# Side-chain replacements in a minibinder for a putative pre-16S rRNA nuclease

The target is a putative pre-16S rRNA nuclease from Chloroflexota.

Target sequence: MNYPGRIVALDVGTKRIGVAACDPTRTLVRVVGMVPARPIERAITSINRILQDEEAVELVIGLPWTLEGEIGPQAQRVIDFVDQLRPSIYVPITFYDERLTSAEAERLLNERGGFSREDRRNGRVDEIAAGLILEDYLQEARFRTRRLPVEDENLDGE

Starting binder sequence: MSEEILRLLKILNKKIKVRVYRQKKNGKDRYWLAVYANGEKAIITIHDNKEELLREMRKMIRELQ

Predicted starting complex, target first:
Amino acid sequence: MNYPGRIVALDVGTKRIGVAACDPTRTLVRVVGMVPARPIERAITSINRILQDEEAVELVIGLPWTLEGEIGPQAQRVIDFVDQLRPSIYVPITFYDERLTSAEAERLLNERGGFSREDRRNGRVDEIAAGLILEDYLQEARFRTRRLPVEDENLDGE
Amino acid sequence: MSEEILRLLKILNKKIKVRVYRQKKNGKDRYWLAVYANGEKAIITIHDNKEELLREMRKMIRELQ
């Protein structure tokens, strides 16, 4: 039985990196946790360990394009981080456009019983944003193929 | 932007929305390929040189046929 394999997603912040992963069938997304962004060498080591533990076949990284699709200062900071990470990574790296992910993560936290300054300090927003990135990426990747994105999601209903 | 990249962009954009961004990195061109499957959000990949980018674009053209 050939599964497409797990994907790990990152939301790269200035102080913290949110981490999410899916199962091997790419059906369910879960928050893995957060990694401190500094020092960079430790962050890279932590990301590599997570990729190995998850047996990931792909790493997805949120990239905050501008609304016009340009690379702005926030996107450039993510790119600079990725340039230091790439030599240590053995899986393909894909970026996903996440211009609004932090605001959506805050909205979801507020719906679940409030959003606090402690949630920001603990990296909870970053973890949820990573999950949103991965969920959205998986949905958009399925639409990229014309054949079967919906049928794979509905197999257990038959 | 090279003439071949622009030609392949024209072919691809008949079926899917695709953009290419060129970036200088350490005096060399690096390319970003943005593919929009279902809206305004892109799936984006890095290609460290023109030949890597062209290889991926030609692969996509074959897959969309």

Every structure and effect described here is a computed prediction; none comes from measurement.

## D48I

The starting binder serves as the first reference. Its loop residue Asp48, which forms a salt bridge with target Arg86, is changed to isoleucine.

The replacement is predicted to be severely harmful and is not kept. The mutant cannot be placed reliably on the target, plausibly because a hydrocarbon side chain offers the arginine no countercharge.

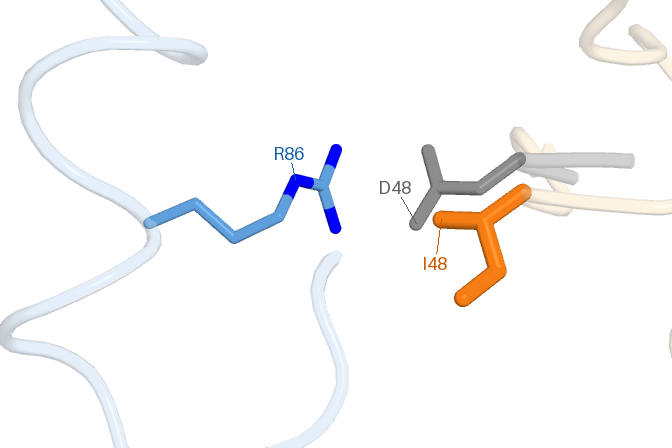
D48I beside target Arg86, with the old side chain in gray, the new one in orange and the target in blue. These views use one predicted model apiece and draw its polar contacts as dashes; the description keeps to bonds found in a majority of the models.

## K25Y+I46W

Aromatic residues replace Lys25, which reaches from the binder's first strand to pair with target Asp83, and Ile46, a third-strand residue resting against target Arg86 and Phe95.

Together they are predicted to be very harmful, so the reference stands. No dependable binding mode emerges. Lost charge pairing or crowding by tryptophan could be responsible.

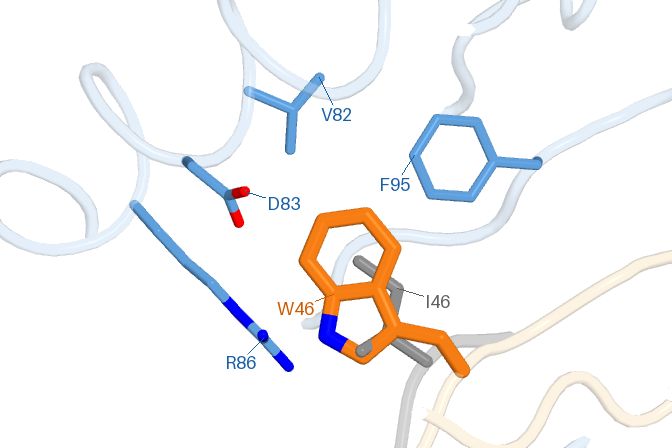
I46W with target Val82, Asp83, Arg86 and Phe95.

## I43Y+I46G

Binder Ile43, nestled among target Tyr96, Tyr137, Glu140 and Ala141, becomes tyrosine. Ile46 becomes glycine, giving up the side chain that meets target Arg86 and Phe95.

This mutant is set aside, as the pair is predicted to be highly harmful. Its placement is uncertain. Tyrosine may be too large for its site, and glycine may loosen the third strand, but the effects cannot be separated.

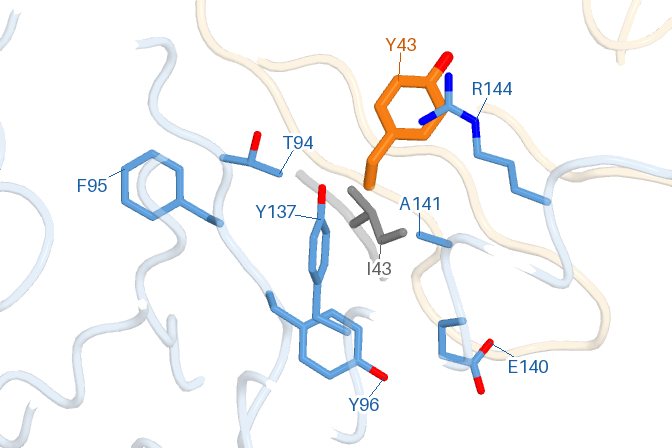
I43Y superimposed on the reference pose, with target Thr94, Phe95, Tyr96, Tyr137, Glu140, Ala141 and Arg144.

## K41E+D48W

Binder loop residue Lys41 lies along target Tyr96 and Asp97 and forms a salt bridge with Asp136. Glutamate reverses its charge, while tryptophan replaces Asp48, the partner of target Arg86.

The combination is predicted to be strongly harmful and is dropped. No trustworthy complex results. Glutamate might be repelled by the target's aspartates, although losing Asp48 could suffice.

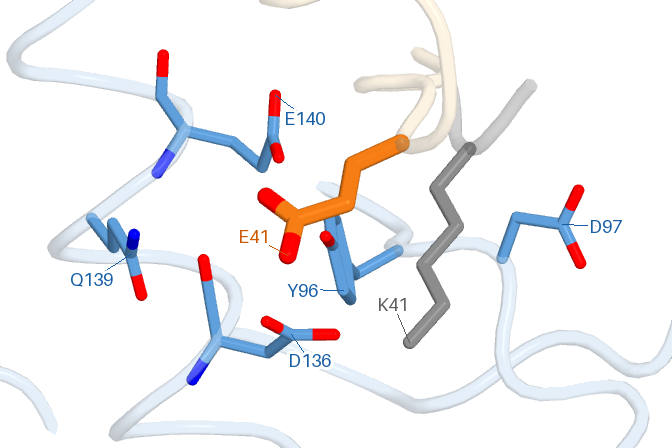
K41E superimposed on the reference pose, with target Tyr96, Asp97, Asp136, Gln139 and Glu140.

## K41R+D48W

Here binder Lys41 becomes arginine, keeping a positive charge near target Asp136, and tryptophan again replaces Asp48 opposite target Arg86.

This pair too is predicted to be very harmful, leaving the reference unchanged. The binding geometry remains unresolved. A similar result with either charge at position 41 casts suspicion on the shared D48W, without showing that arginine is tolerated.

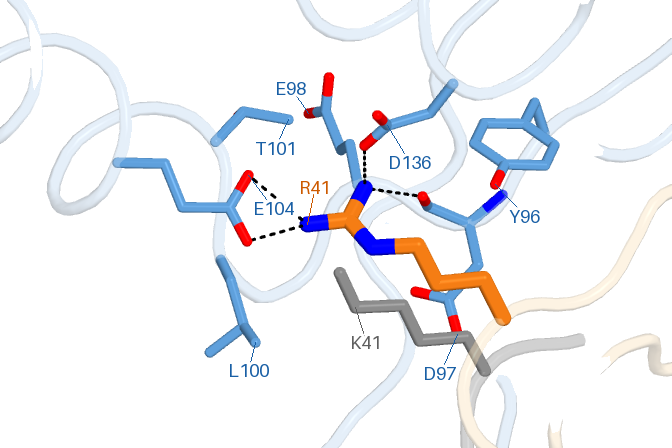
K41R with target Tyr96, Asp97, Glu98, Leu100, Thr101, Glu104 and Asp136.

## K41L+I46E

Leucine replaces binder Lys41, the partner of target Asp136, and glutamate replaces Ile46 beside target Arg86 and Phe95.

Predicted to be severely harmful, the pair is discarded. With no convincing arrangement of the complex, the cause is open: leucine cannot form a salt bridge, and glutamate may sit poorly by an aromatic ring despite the nearby arginine.

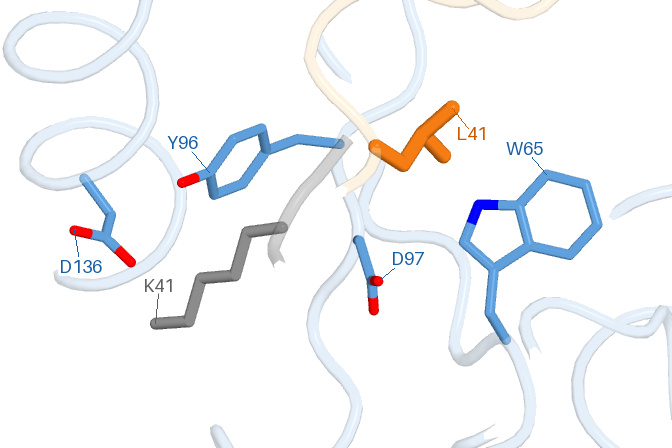
K41L superimposed on the reference pose, with target Trp65, Tyr96, Asp97 and Asp136.

## R30K

Arg30, on the binder's second strand, pairs with target Asp83 while lying near the like charge of target Arg86. It is changed to lysine.

Although it conserves charge, the replacement is predicted to be highly harmful and is not retained. The mutant has no well-defined position on the target. Arginine's longer reach and flat, hydrogen-bonding guanidinium group may matter here.

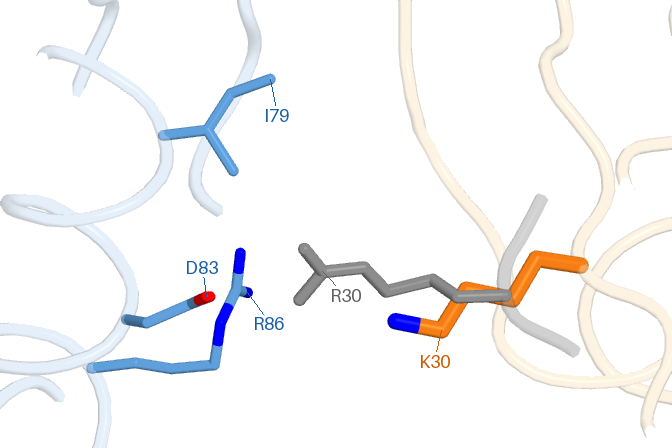
R30K with target Ile79, Asp83 and Arg86.

## N38W

Tryptophan replaces binder loop residue Asn38, which touches target Phe143 and hydrogen-bonds through its backbone to target Glu140.

The change is predicted to be harmless but essentially neutral, so the reference keeps asparagine. The binder shifts, with Trp38 leaning on Glu140 and preserving the backbone bond. That bond needs no particular side chain, which may explain the tolerance.

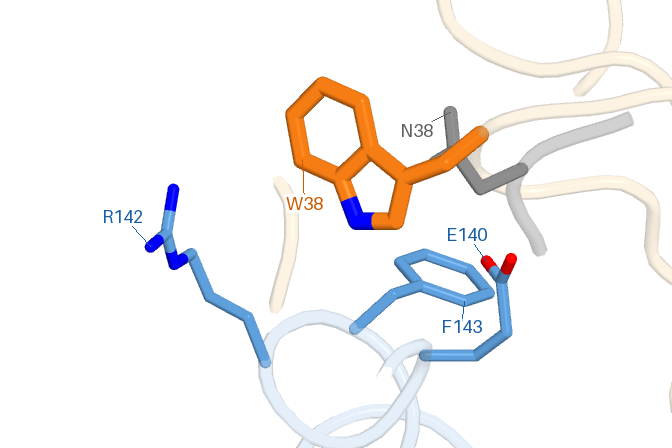
N38W with target Glu140, Arg142 and Phe143.

## Y21V

Tyr21, on the binder's first strand, makes no persistent contact with the target. Valine takes its place.

This replacement is predicted to be helpful, and the mutant becomes the reference. Val21 sits against target Trp65. A compact, beta-branched side chain suits a strand and probably fits this nonpolar surface more easily than tyrosine.

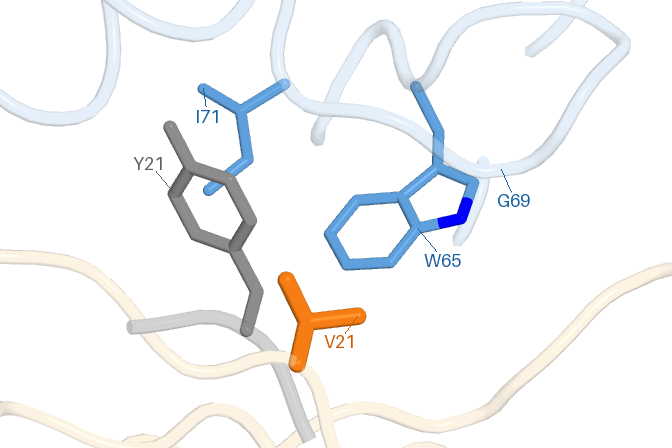
Y21V with target Trp65, Gly69 and Ile71.

## W32Y

On the binder's second strand, Trp32 covers target Leu63, Ile79 and Phe95. It is exchanged for tyrosine.

The exchange is predicted to be harmless, with no clear gain, and is not carried forward. Tyr32 meets target Trp65, Ile71 and Ile79. Elsewhere, binder Lys25 gains a salt bridge with target Asp80, while binder Ile46 parts from target Arg86. These gains and losses appear to balance.

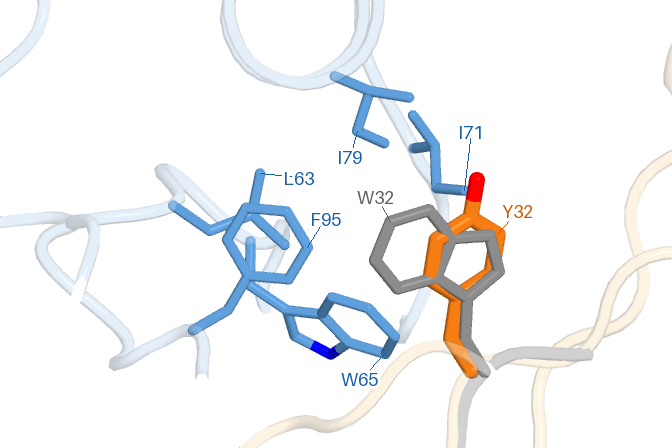
W32Y with target Leu63, Trp65, Ile71, Ile79 and Phe95.

## D48N

Binder Asp48, paired with target Arg86, becomes asparagine, which is similar in shape but uncharged.

The effect is predicted to be severely harmful, and aspartate stays. Asn48 finds no lasting partner, and binder Ile46 also loses contact with Arg86. Alongside D48I, this suggests that the negative charge itself matters.

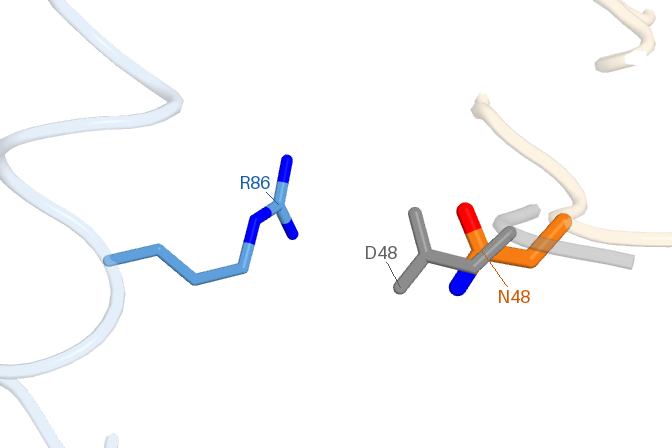
D48N beside target Arg86.

## I44S

Ile44, on the binder's third strand, presses against target Trp65 and Phe95, and its backbone hydrogen-bonds to that of Phe95. Serine replaces it.

The replacement is predicted to be very harmful and is rejected. The complex cannot be modelled with confidence. Small, polar serine probably leaves the aromatic surface poorly covered and gives less support to the strand pairing.

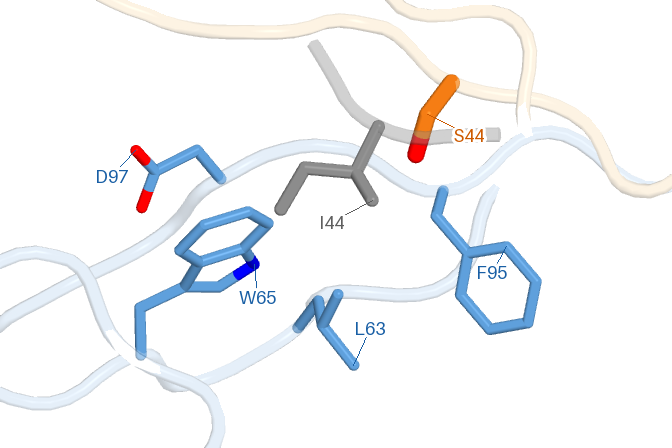
I44S with target Leu63, Trp65, Phe95 and Asp97.

## I46L

Binder Ile46, in contact with target Arg86 and Phe95, is changed to its isomer leucine.

Leucine is predicted to be helpful and joins Y21V in the reference. Leu46 still lies against Arg86 but no longer against Phe95, so the contacts alone do not explain the gain.

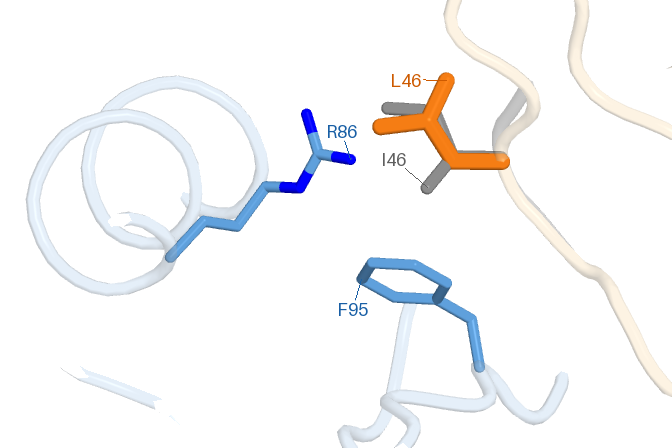
I46L with target Arg86 and Phe95.

## I44F

Phenylalanine replaces binder Ile44, putting a ring where isoleucine meets target Trp65 and Phe95.

The ring is predicted to be strongly harmful, so isoleucine remains. Phe44 keeps the old contacts and backbone bond and also reaches target Leu63, Tyr96 and Asp97. However, binder Val21 loses touch with target Ile71, as does binder Ile43 with target Ala141. The extra bulk may wedge neighboring surfaces apart.

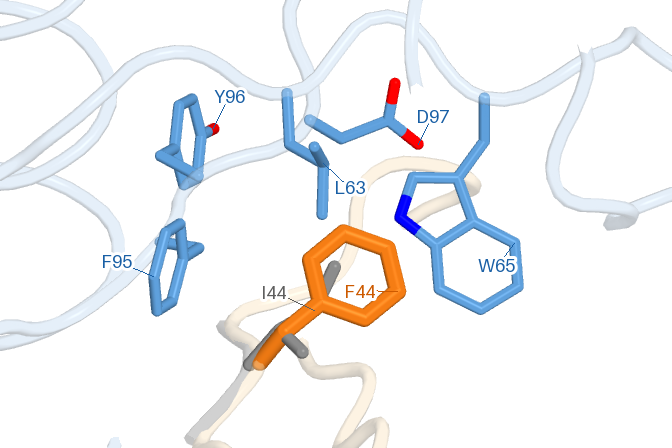
I44F with target Leu63, Trp65, Phe95, Tyr96 and Asp97.

## R30W+N38L

Binder Arg30, the partner of target Asp83, becomes tryptophan, while Asn38, beside target Glu140 and Phe143, becomes leucine.

Jointly they are predicted to be highly harmful, and neither is kept. Leu38 retains the backbone bond and touches target Gln139, Glu140 and Phe143, but Trp30 makes no stable contact. Binder Val21 and Leu46 separate from target Ile71 and Arg86, respectively. Given R30K, losing arginine is the likelier cause, though this mutant does not isolate it.

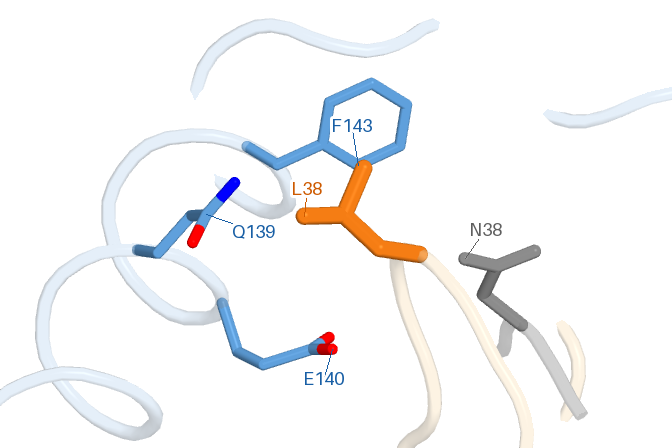
N38L with target Gln139, Glu140 and Phe143.

## Y36F

Binder loop residue Tyr36 only grazes target Trp65 and Glu140. Changing it to phenylalanine removes its hydroxyl group.

This is predicted to be harmful, and the reference retains tyrosine. Phe36 has no consistent contact with the target, suggesting that the hydroxyl supplies a useful polar interaction.

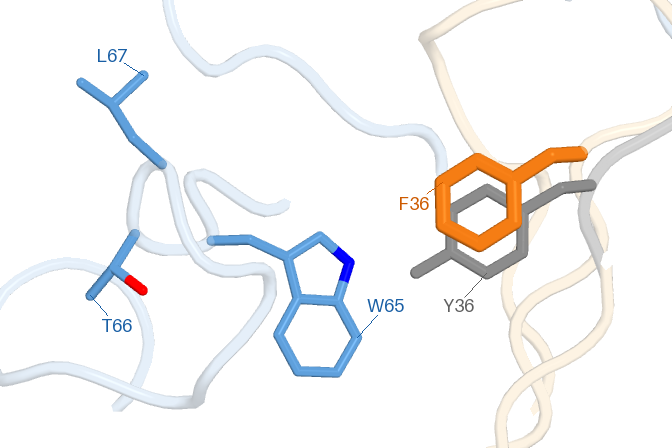
Y36F with target Trp65, Thr66 and Leu67.

## Q23V

Valine replaces Gln23, a residue on the binder's first strand that hydrogen-bonds to target Gln76.

The change is predicted to be severely harmful and goes no further. Val23 does not engage the target. Binder Arg19 gains a hydrogen bond to the backbone of target Leu67, but binder Val21 and Lys41 lose their packing against target Ile71 and Asp97, respectively. Glutamine's length and amide probably help hold this strand in position.

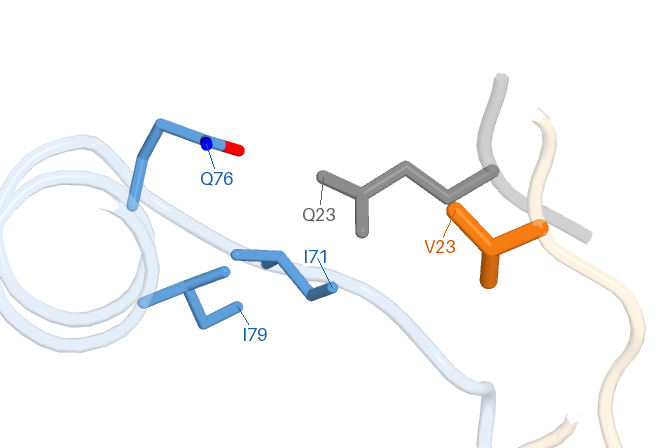
Q23V with target Ile71, Gln76 and Ile79.

## R19K+A37P

Arg19, on the binder's first strand, brushes target Leu67 and Glu68 and becomes lysine. Proline replaces loop residue Ala37, which contacts target Phe143 and Arg144 and hydrogen-bonds through its backbone to Glu140.

The pair is predicted to be helpful and enters the reference. Lys19 hydrogen-bonds to the backbone of target Glu68. Pro37, lacking a backbone NH, only skims Glu140 and Phe143, while binder Asn38 gains a hydrogen bond to Glu140. Binder Val35 and Ile43 lose contact with target Arg144 and Ala141, respectively. The new bonds or a stiffer loop may outweigh these losses, but neither replacement can be credited alone.

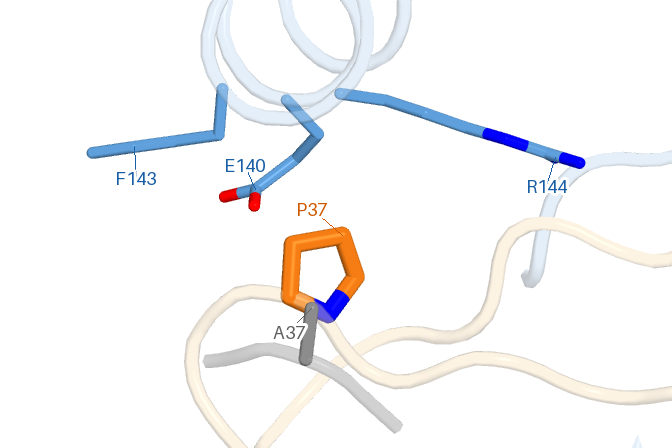
A37P with target Glu140, Phe143 and Arg144.

## The resulting binder and what the target favors

The best design of the series carries R19K+Y21V+A37P+I46L. It is predicted to be far better than the start, with a confidently modelled interface.

Final binder sequence: MSEEILRLLKILNKKIKVKVVRQKKNGKDRYWLAVYPNGEKAIITLHDNKEELLREMRKMIRELQ

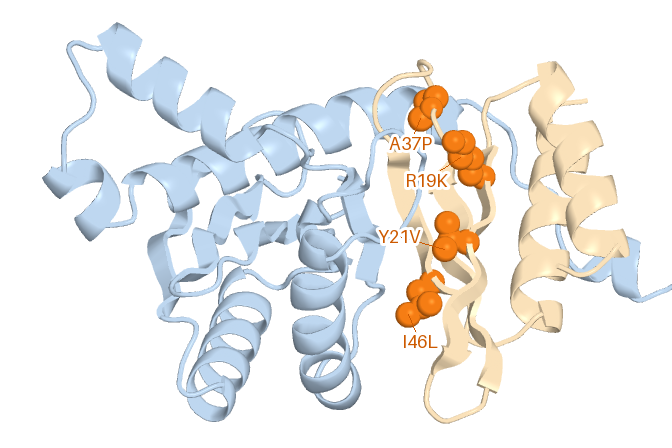
The final complex, with the target in pale blue, the binder in pale orange and the side chains that differ from the start as orange spheres.

The predictions favor a binder strand that pairs, through the backbones of Ala42 and Ile44, with target Asp97 and Phe95. Around it, the target's Trp65, Ile71, Ile79 and Phe95 call for well-fitted nonpolar side chains: valine at binder position 21, tryptophan or tyrosine at 32, and isoleucine at 44. Leucine is preferred at 46, against target Arg86.

Among the polar contacts, the predictions favor binder Asp48 opposite target Arg86, Arg30 opposite target Asp83 and Gln23 opposite target Gln76. They also favor binder Tyr36, which hydrogen-bonds to target Trp65 in the final model, and Lys19 with Pro37 as a pair. Binder Lys25, Lys41 and Ile43 remain in the interface, though their individual importance is untested, and position 38 tolerates tryptophan.

The changes to avoid, on these predictions, are removing the charge at 48, replacing arginine at 30 even with lysine, stripping the polar groups from 23 or 36, and making 44 either small and polar or bulky and aromatic.